Scientist: What surface of the target does the binder cover?

Colleague: A mostly helical face of FagA from Cellvibrio, mixing hydrophobic and charged side chains, along with the end of the chain. Every structure and binding outcome here is predicted, and none is measured.

Scientist: The target sequence is: MQPQTNPVSHAELVHIRRKIRWGEEPDNSLLISRWLAQENQDLESTREELRQRYKTQFTLLMETIVDELVPAHWRCLCLDNIHRPLQSLKQISDSSQSEGQIRQLTRELAIQSYYVRHSLRF

The starting design, a 68-residue minibinder, is: MRRKTRRERREEERLLEELREADDRLWDALAAYARSDDGSDEADRALSEALSLRFDARGRYRAFQDRL

Folding the sequences together gives this model.
């Protein structure tokens, strides 16, 4: 029997998502990449479950990006990474409906980031 | 508190200029995407490239800061 190599508990994922959403460790520049790697370790999800997971990942980053109570440099890091769940959605897209959903999310990013762009621009 | 050398100041200035340029491209690409009626392949490609460039430029600047 092979030992489990890196079981991240559900409670640990909830904790990591909270740290990301509220910018609790704003200087931890690798946290988002580690979070996505841990979220995506699943070998048995259906395509629709993956689609929902990637949409949830996009939504968490998007909510953080537009939240002006979160430190601005953390919101910038979230913006730097939000293409990753979008690319994951593109990789599993199998219909004009799924492509339309991706375009809608991308348009939301473009429009909503505009309203907060002053704190996010270099 | 160590002073930066002249070479270190020039490298930092270069890295910040690259980050500013990547940031400008990102905001241009986001604006172009918002104007597309249905998103074009060109607008999508430009946005993807701009996001990657900004991520890379920020990473290089952070690595430079860590070395100081």
């Amino acid at each position: 029997m092979q030992p489990q190599t890196n079981p991240v508990s559900h409670a640990e994922l909830v904790h990591i998502r909270r740290k990301i959403r509220w910018g609790e460790e704003p200087d931890n520049s690798l946290l988002i990449s580690r979070w996505l790697a841990q979220e995506n370790q699943d070998l048995e999800s259906t395509r629709e479950e993956l689609r929902q997971r990637y949409k949830t990942q996009f939504t968490l980053l998007m909510e953080t990006i537009v939240d002006e109570l979160v430190p601005a440099h953390w919101r910038c890091l979230c913006l730097d990474n939000i293409h990753r769940p979008l690319q994951s959605l593109k990789q599993i897209s199998d219909s004009s409906q799924s492509e339309g959903q991706i375009r809608q999310l991308t348009r939301e990013l473009a429009i909503q980031s505009y309203y907060v762009r002053h704190s996010l621009r270099f | 508190m160590r002073r930066k050398t002249r070479r270190e100041r020039r490298e930092e200035e270069r890295l910040l200029e690259e980050l500013r340029e990547a940031d400008d491209r990102l905001w241009d690409a986001l604006a172009a995407y918002a104007r597309s009626d249905d998103g074009s392949d060109e607008a999508d490609r430009a946005l993807s490239e701009a996001l990657s460039l900004r991520f890379d430029a920020r990473g290089r600047y952070r690595a430079f800061q860590d070395r100081l």

What happens to binding with the binder mutations Arg20 to Lys, Trp27 to Phe and Leu51 to Met: up, down or flat?

Colleague: Sharply down, by prediction. In the starting design, our current lead, helix 1 rests Arg20 on the target's Phe122 and Trp27 on its Leu79, Ser113, Arg117, Leu120 and Arg121. In helix 2, Leu51 meets target His83. The variant has no reliable pose, so no single mutation can be blamed.

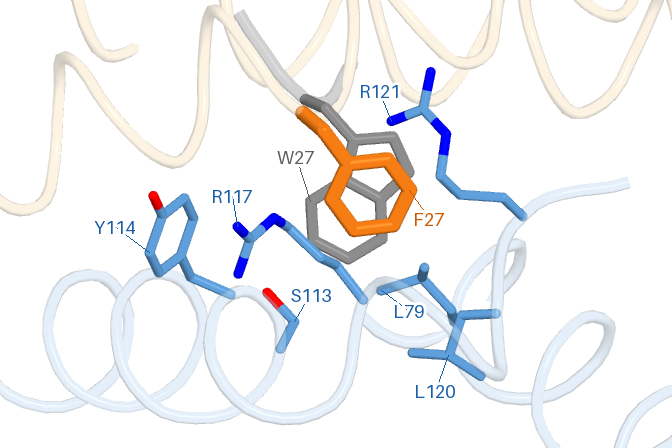
Trp27 to Phe near target Leu79, Arg117 and Arg121, with the old side chain gray, the new one orange and target residues blue. Only one of the repeated predictions is pictured each time, with dashes for its possible hydrogen bonds; the text goes by what most predictions agree on, which may be fewer bonds.

Scientist: Does a design with Leu30 to Glu, Asp44 to His and Arg58 to Gln bind more tightly than the current lead?

Colleague: No, it is predicted to bind far less tightly. Leu30 normally lies against target Leu109 and Ala110, while Asp44 and Arg58 form salt bridges with target Lys90 and Asp80. The new pose is uncertain, but adding charge to a hydrophobic contact and removing charged partners could each hurt.

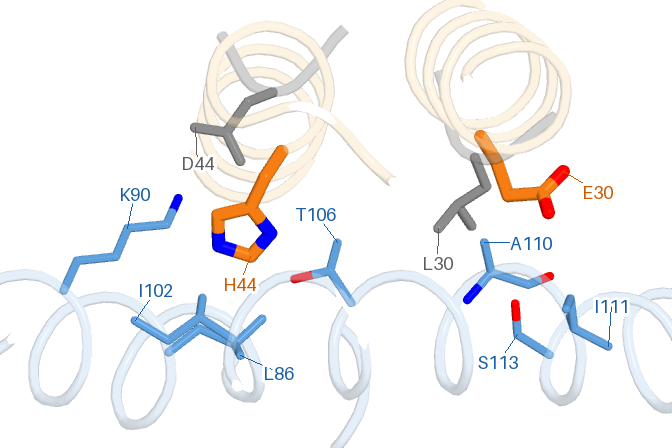
Leu30 to Glu and Asp44 to His, overlaid on the earlier pose near target Ala110 and Lys90.

Scientist: Could Arg20 to Tyr, Asp23 to Glu and Leu51 to Met boost affinity?

Colleague: No, they likely reduce it greatly. Asp23 ordinarily touches target Arg121 and Phe122 and hydrogen-bonds to the latter's backbone, so two mutations fall at the target's tail. Without a dependable pose, the cause stays open.

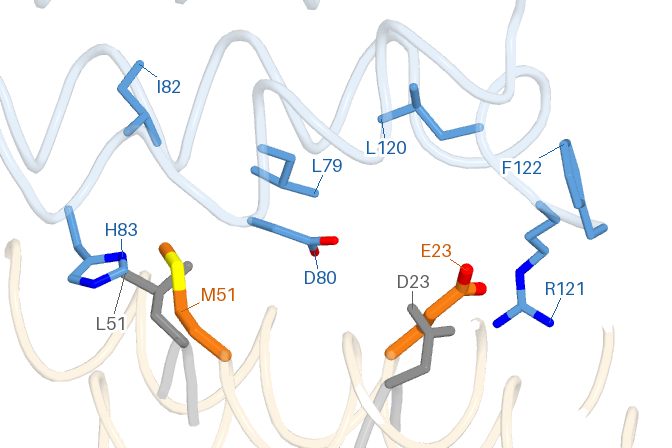
Leu51 to Met and Asp23 to Glu near target His83, Arg121 and Phe122.

Scientist: Should Lys4 to Arg, Asp23 to Glu and Leu51 to Phe bind worse than the current lead?

Colleague: No, about the same in the prediction. Position 4 stays off the target. Phe51 reaches beyond His83 to the target's Ile82 and Leu109, but Glu23 loses the hydrogen bond and the Arg121 contact, and Arg20 leaves Phe122. Gains and losses may cancel.

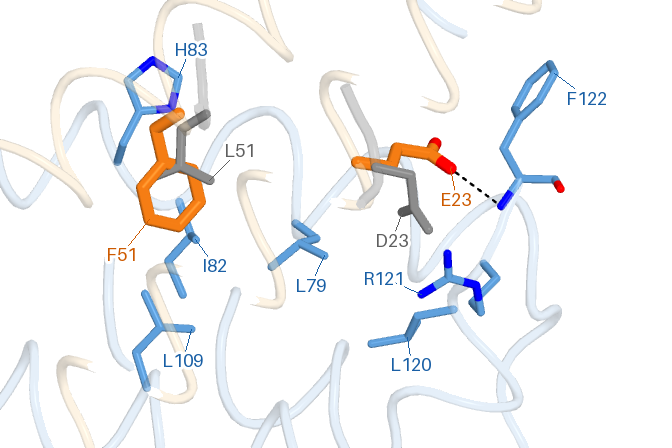
Leu51 to Phe and Asp23 to Glu near target Ile82, Leu109 and Phe122.

Scientist: Would Arg20 to Gly alone be worth keeping?

Colleague: No, predicted binding declines, and the pose is uncertain. Glycine has no side chain to lay against target Phe122 and tends to loosen helices. Either could explain it.

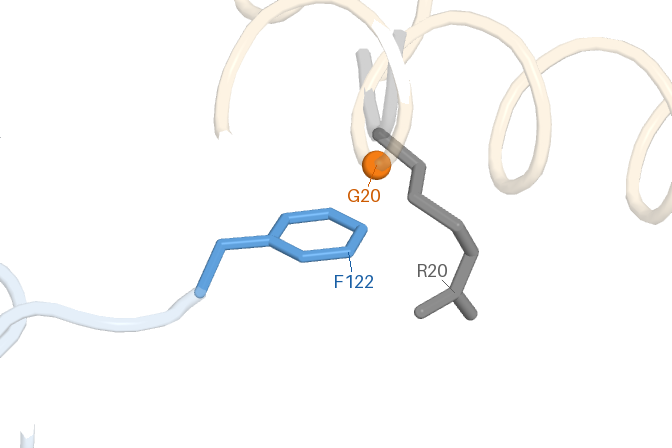
Arg20 to Gly beside target Phe122.

Scientist: Does binding get worse or better with Ser52 to Ile?

Colleague: Better, most likely. Ser52, in helix 2, has no lasting contact with the target, whereas isoleucine reaches its His83. A larger nonpolar side chain probably helps by covering more of that ring. This design becomes the current lead.

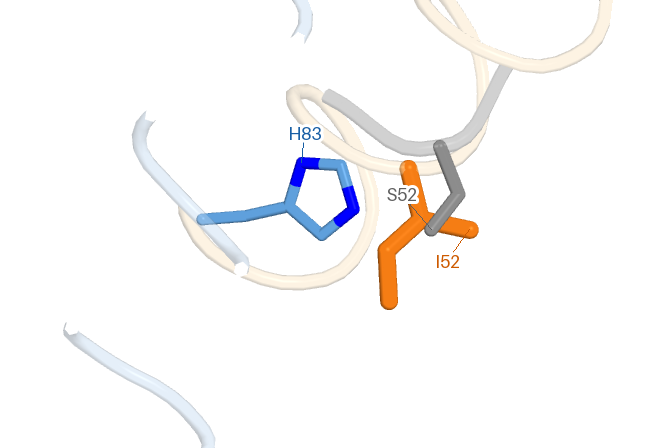
Ser52 to Ile beside target His83.

Scientist: Up, down or flat after Arg20 to Gly, Leu30 to Phe and Leu51 to Met?

Colleague: Far down, as modelled. Phe30 adds contacts with target Leu79 and Ser113, and Met51 keeps His83. But Gly20 only grazes Phe122, and the binder's Asp23 and Arg54 lose hydrogen bonds to the target backbone. A looser hold on the tail may contribute.

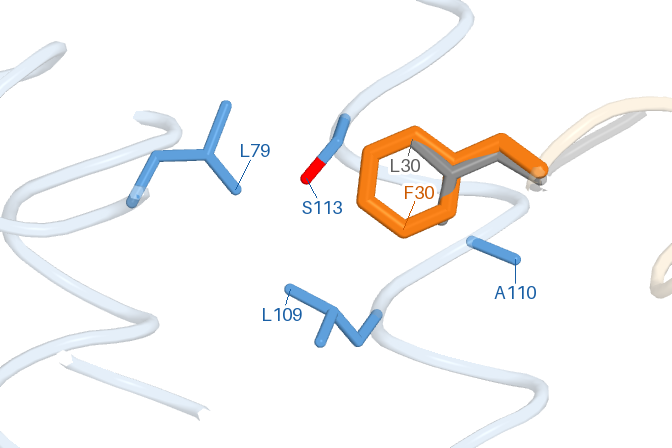
Leu30 to Phe among target Leu79, Leu109, Ala110 and Ser113.

Scientist: Does Leu30 to Phe by itself bind more tightly than the current lead?

Colleague: No, less tightly by prediction. The ring makes the same added contacts, while the binder's Arg54 again loses its hydrogen bond to the backbone of target Cys76. Perhaps the extra bulk disturbs the neighboring fit.

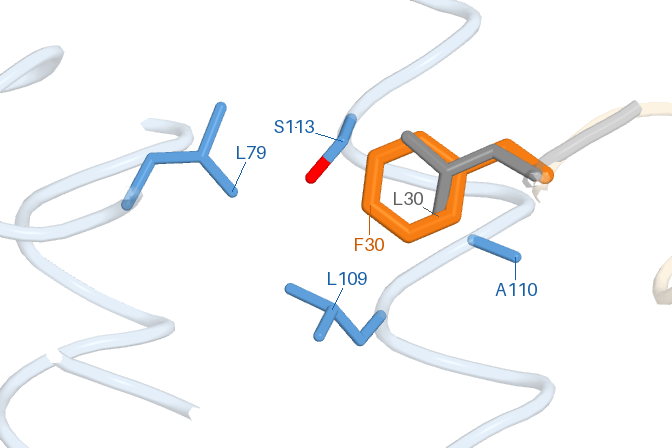
Leu30 to Phe with target Leu79, Leu109, Ala110 and Ser113.

Scientist: Could Asp23 to Ser, Trp27 to Phe and Leu30 to Phe raise affinity?

Colleague: No, it likely stays level. Phe27 gives up target Leu79 and Ser113, which Phe30 picks up, so one ring may compensate for the other. Ser23 hydrogen-bonds to the backbone of target Arg121, and the binder's Arg54 and Arg58 find new backbone partners in Leu120 and Phe122. The current lead stays.

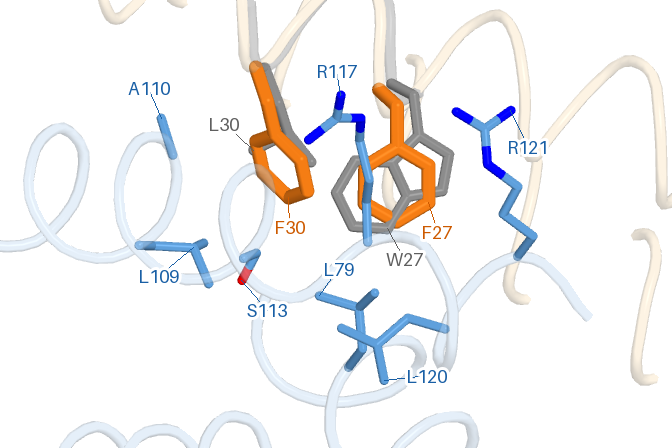
Trp27 to Phe and Leu30 to Phe near target Leu79, Ser113 and Leu120.

Scientist: Should we expect worse binding from Glu18 to Leu, Ser40 to Asp and Leu51 to Phe?

Colleague: No, the prediction is better binding. Phe51 extends from target His83 to Leu79, Ile82 and Leu109, a hydrophobic patch that suits a ring. Positions 18 and 40 make no stable target contact, though the binder's Asp38 gains a salt bridge to Arg107 and its Ile52 leaves His83. Phe51 is a plausible contributor, but is not tested alone. All three mutations join Ile52 in the current lead.

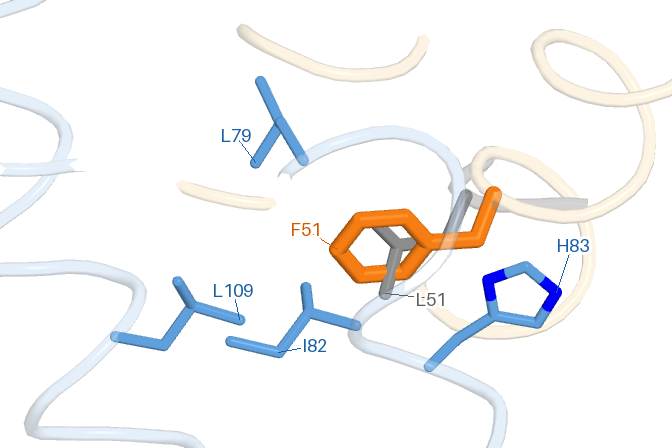
Leu51 to Phe among target Leu79, Ile82, His83 and Leu109.

Scientist: Is Asp23 to Ser worth adopting now?

Colleague: Not especially; computed binding barely changes. Asp23 has a salt bridge to target Arg121 and a hydrogen bond to Phe122, while serine only brushes them. The contacts don't explain why that loss costs so little.

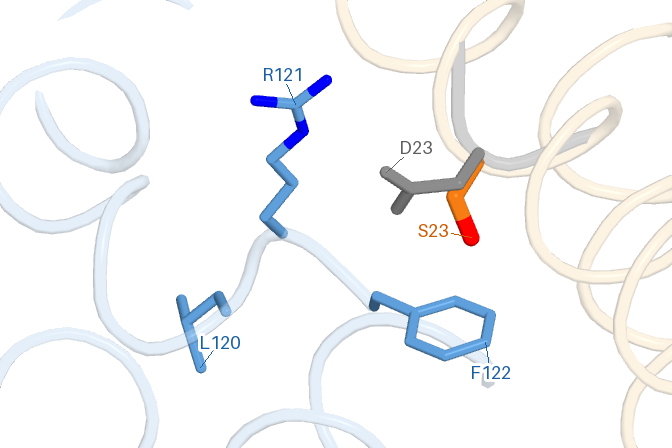
Asp23 to Ser near target Leu120, Arg121 and Phe122.

Scientist: Worse or better with Ser48 to Thr?

Colleague: Most likely neither. Both side chains offer a hydroxyl from helix 2 that hydrogen-bonds to target Lys90, and the extra methyl seems to add nothing.

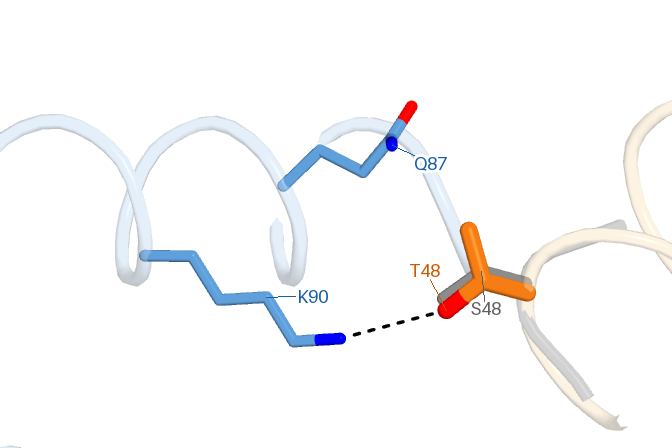
Ser48 to Thr near target Gln87 and Lys90.

Scientist: Which way does binding go with Tyr33, Asp37 and Asp38 each changed to Gln?

Colleague: Steeply down, the predictions say. Gln33 keeps target Thr106 but loses Arg107. In the binder's loop, position 37 loses a faint contact, and Gln38 loses the salt bridges to target Arg103 and Arg107. Neutral glutamine probably suits this positive patch poorly, though the mutations' effects cannot be separated.

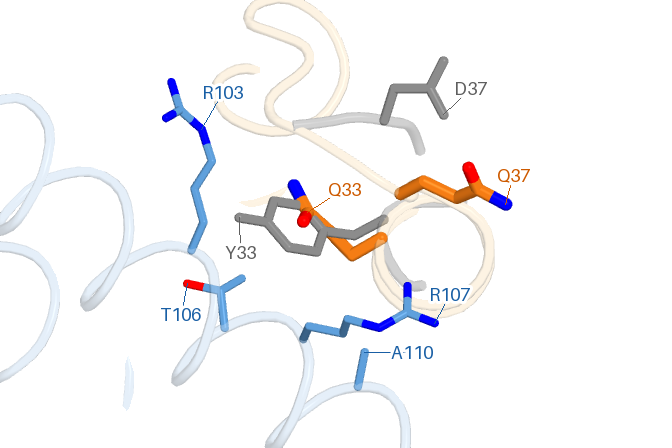
Tyr33 to Gln and Asp37 to Gln near target Arg103, Thr106 and Arg107.

Scientist: Do Asp23 to Ser, Trp27 to Phe and Leu30 to Phe tighten binding when made on this current lead?

Colleague: No, here they are predicted to weaken it. Ser23 gives up the salt bridge to target Arg121, Phe27 loses that residue too, and the binder's Arg20 comes near its like charge. Phe30 reaches target Leu109 while Phe51 loses it, so these rings may compete. Mutations tolerated in one design need not transfer to another.

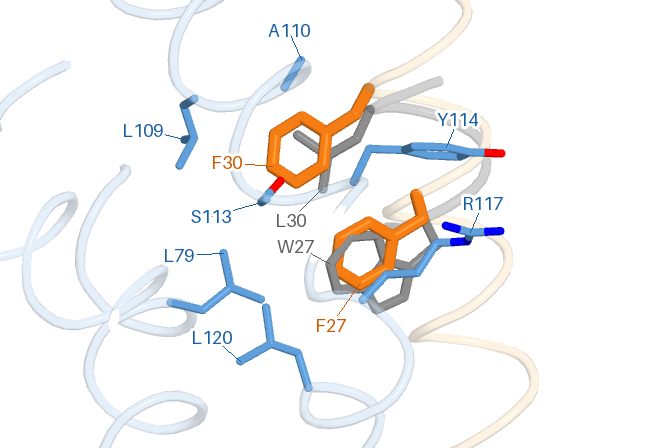
Trp27 to Phe and Leu30 to Phe near target Leu79, Leu109 and Arg117.

Scientist: Could Trp27 to Phe alone boost affinity?

Colleague: No, it likely cuts it severely. The smaller ring keeps target Leu79, Ser113, Arg117 and Leu120 but misses Arg121, and the binder's Arg20 leaves Phe122. Tryptophan's breadth may help hold the tail, a loss the accompanying mutations seem to cushion in the previous design.

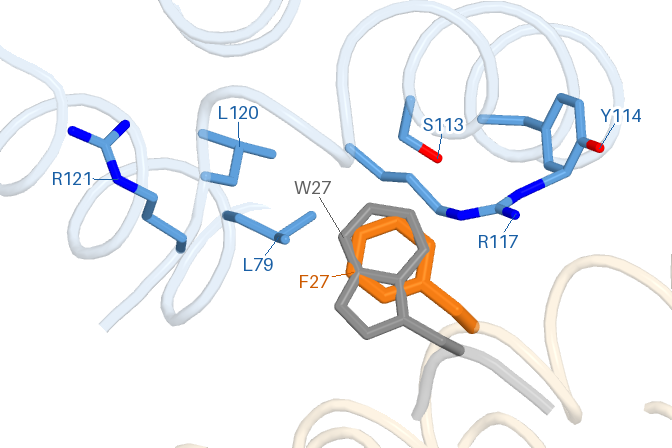
Trp27 to Phe among target Leu79, Arg117, Leu120 and Arg121.

Scientist: Should Leu30 to Phe alone bind worse than the current lead?

Colleague: Yes, worse by prediction. Leu30 here touches only target Ala110. Phenylalanine adds Leu79 and Leu109, but the binder's Trp27 loses Leu79. Again, more contact at position 30 seems to come at a neighbor's expense.

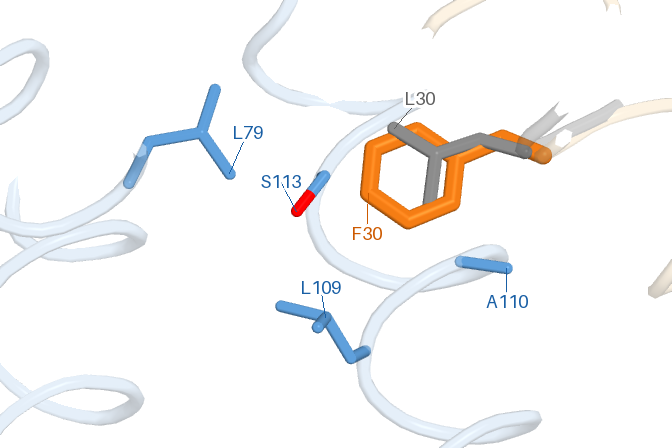
Leu30 to Phe near target Leu79, Leu109 and Ala110.

Scientist: Would Trp27 to Arg be worth keeping?

Colleague: No, modelled binding falls a long way. Arg27 touches only target Tyr114, the pose shifts, and the binder's Arg20 and Asp23 stop resting on Phe122. A positive side chain probably fits badly among the target's leucines and arginines.

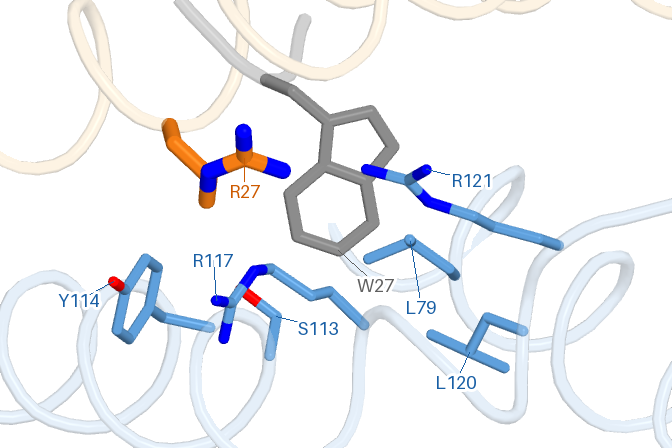
Arg replacing Trp27 near target Tyr114, Arg117 and Arg121.

Scientist: Does binding get worse or better with Asp37 to Glu?

Colleague: Most likely neither. Both loop side chains only skim target Arg107, and the charge is preserved, so little change makes sense.

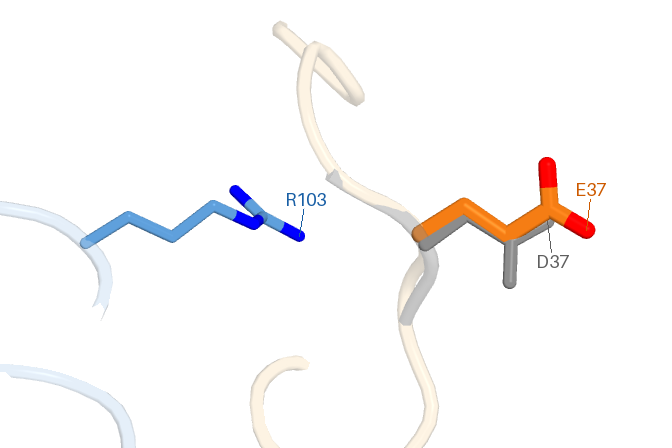
Asp37 to Glu near target Arg103.

Scientist: Up, down or flat after Trp27 to Tyr?

Colleague: Strongly down, as computed. Tyr27 meets target Ser113, Tyr114 and Arg117 but loses Leu79, Leu120 and Arg121, and the binder's Arg20 and Asp23 no longer pack against Phe122. An aromatic ring alone is apparently not enough.

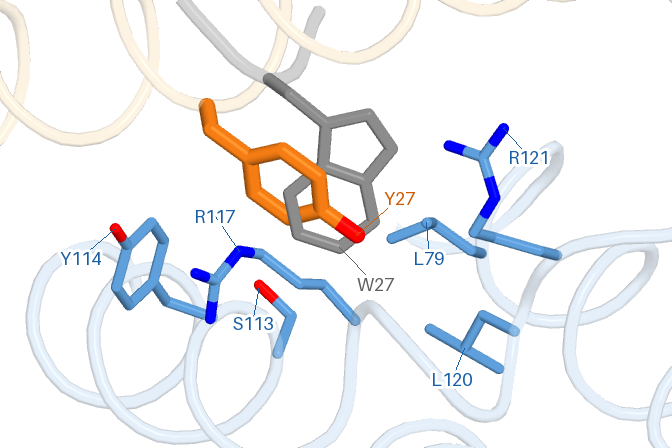
Trp27 to Tyr near target Ser113, Tyr114 and Arg117.

Scientist: Which design is best overall?

Colleague: The one carrying Glu18 to Leu, Ser40 to Asp, Leu51 to Phe and Ser52 to Ile. It is predicted to bind far better than the start, with a confidently modelled interface.

Its sequence is: MRRKTRRERREEERLLELLREADDRLWDALAAYARSDDGDDEADRALSEAFILRFDARGRYRAFQDRL

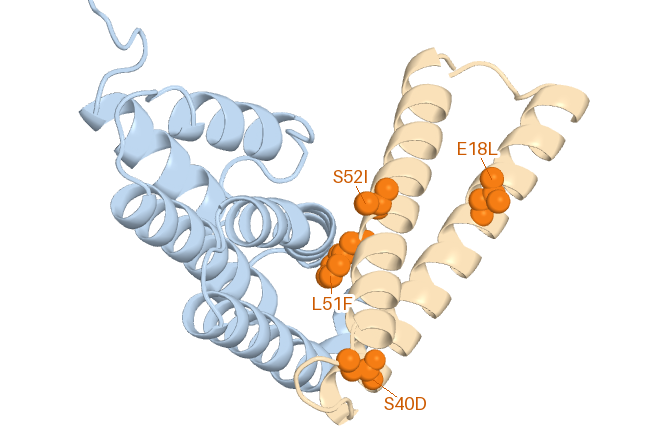
The final complex, with the target pale blue, the binder pale orange and side chains that differ from the start as orange spheres.

Scientist: So what does this target want from a binder?

Colleague: The predictions favor tryptophan at binder position 27, spanning target Leu79, Ser113, Arg117, Leu120 and Arg121. Beside it they favor leucine at 30, with Leu16, Leu19 and Arg20 against target Phe122. On helix 2, isoleucine beats serine at 52, and the best design has Phe51 on the patch around target Ile82 and Leu109.

Around that core, the favored design matches charges: Asp38 with target Arg103 and Arg107, Asp44 with Lys90, and Arg54 and Arg58 with Asp80. Its Tyr33 covers Thr106 and Arg107. There is room for serine at 23, glutamate at 37 or threonine at 48.

The predictions argue against replacing Trp27 alone with Phe, Tyr or Arg, enlarging Leu30 alone to Phe, putting glycine at 20, or swapping Tyr33 and the loop's Asp37 and Asp38 for glutamines together.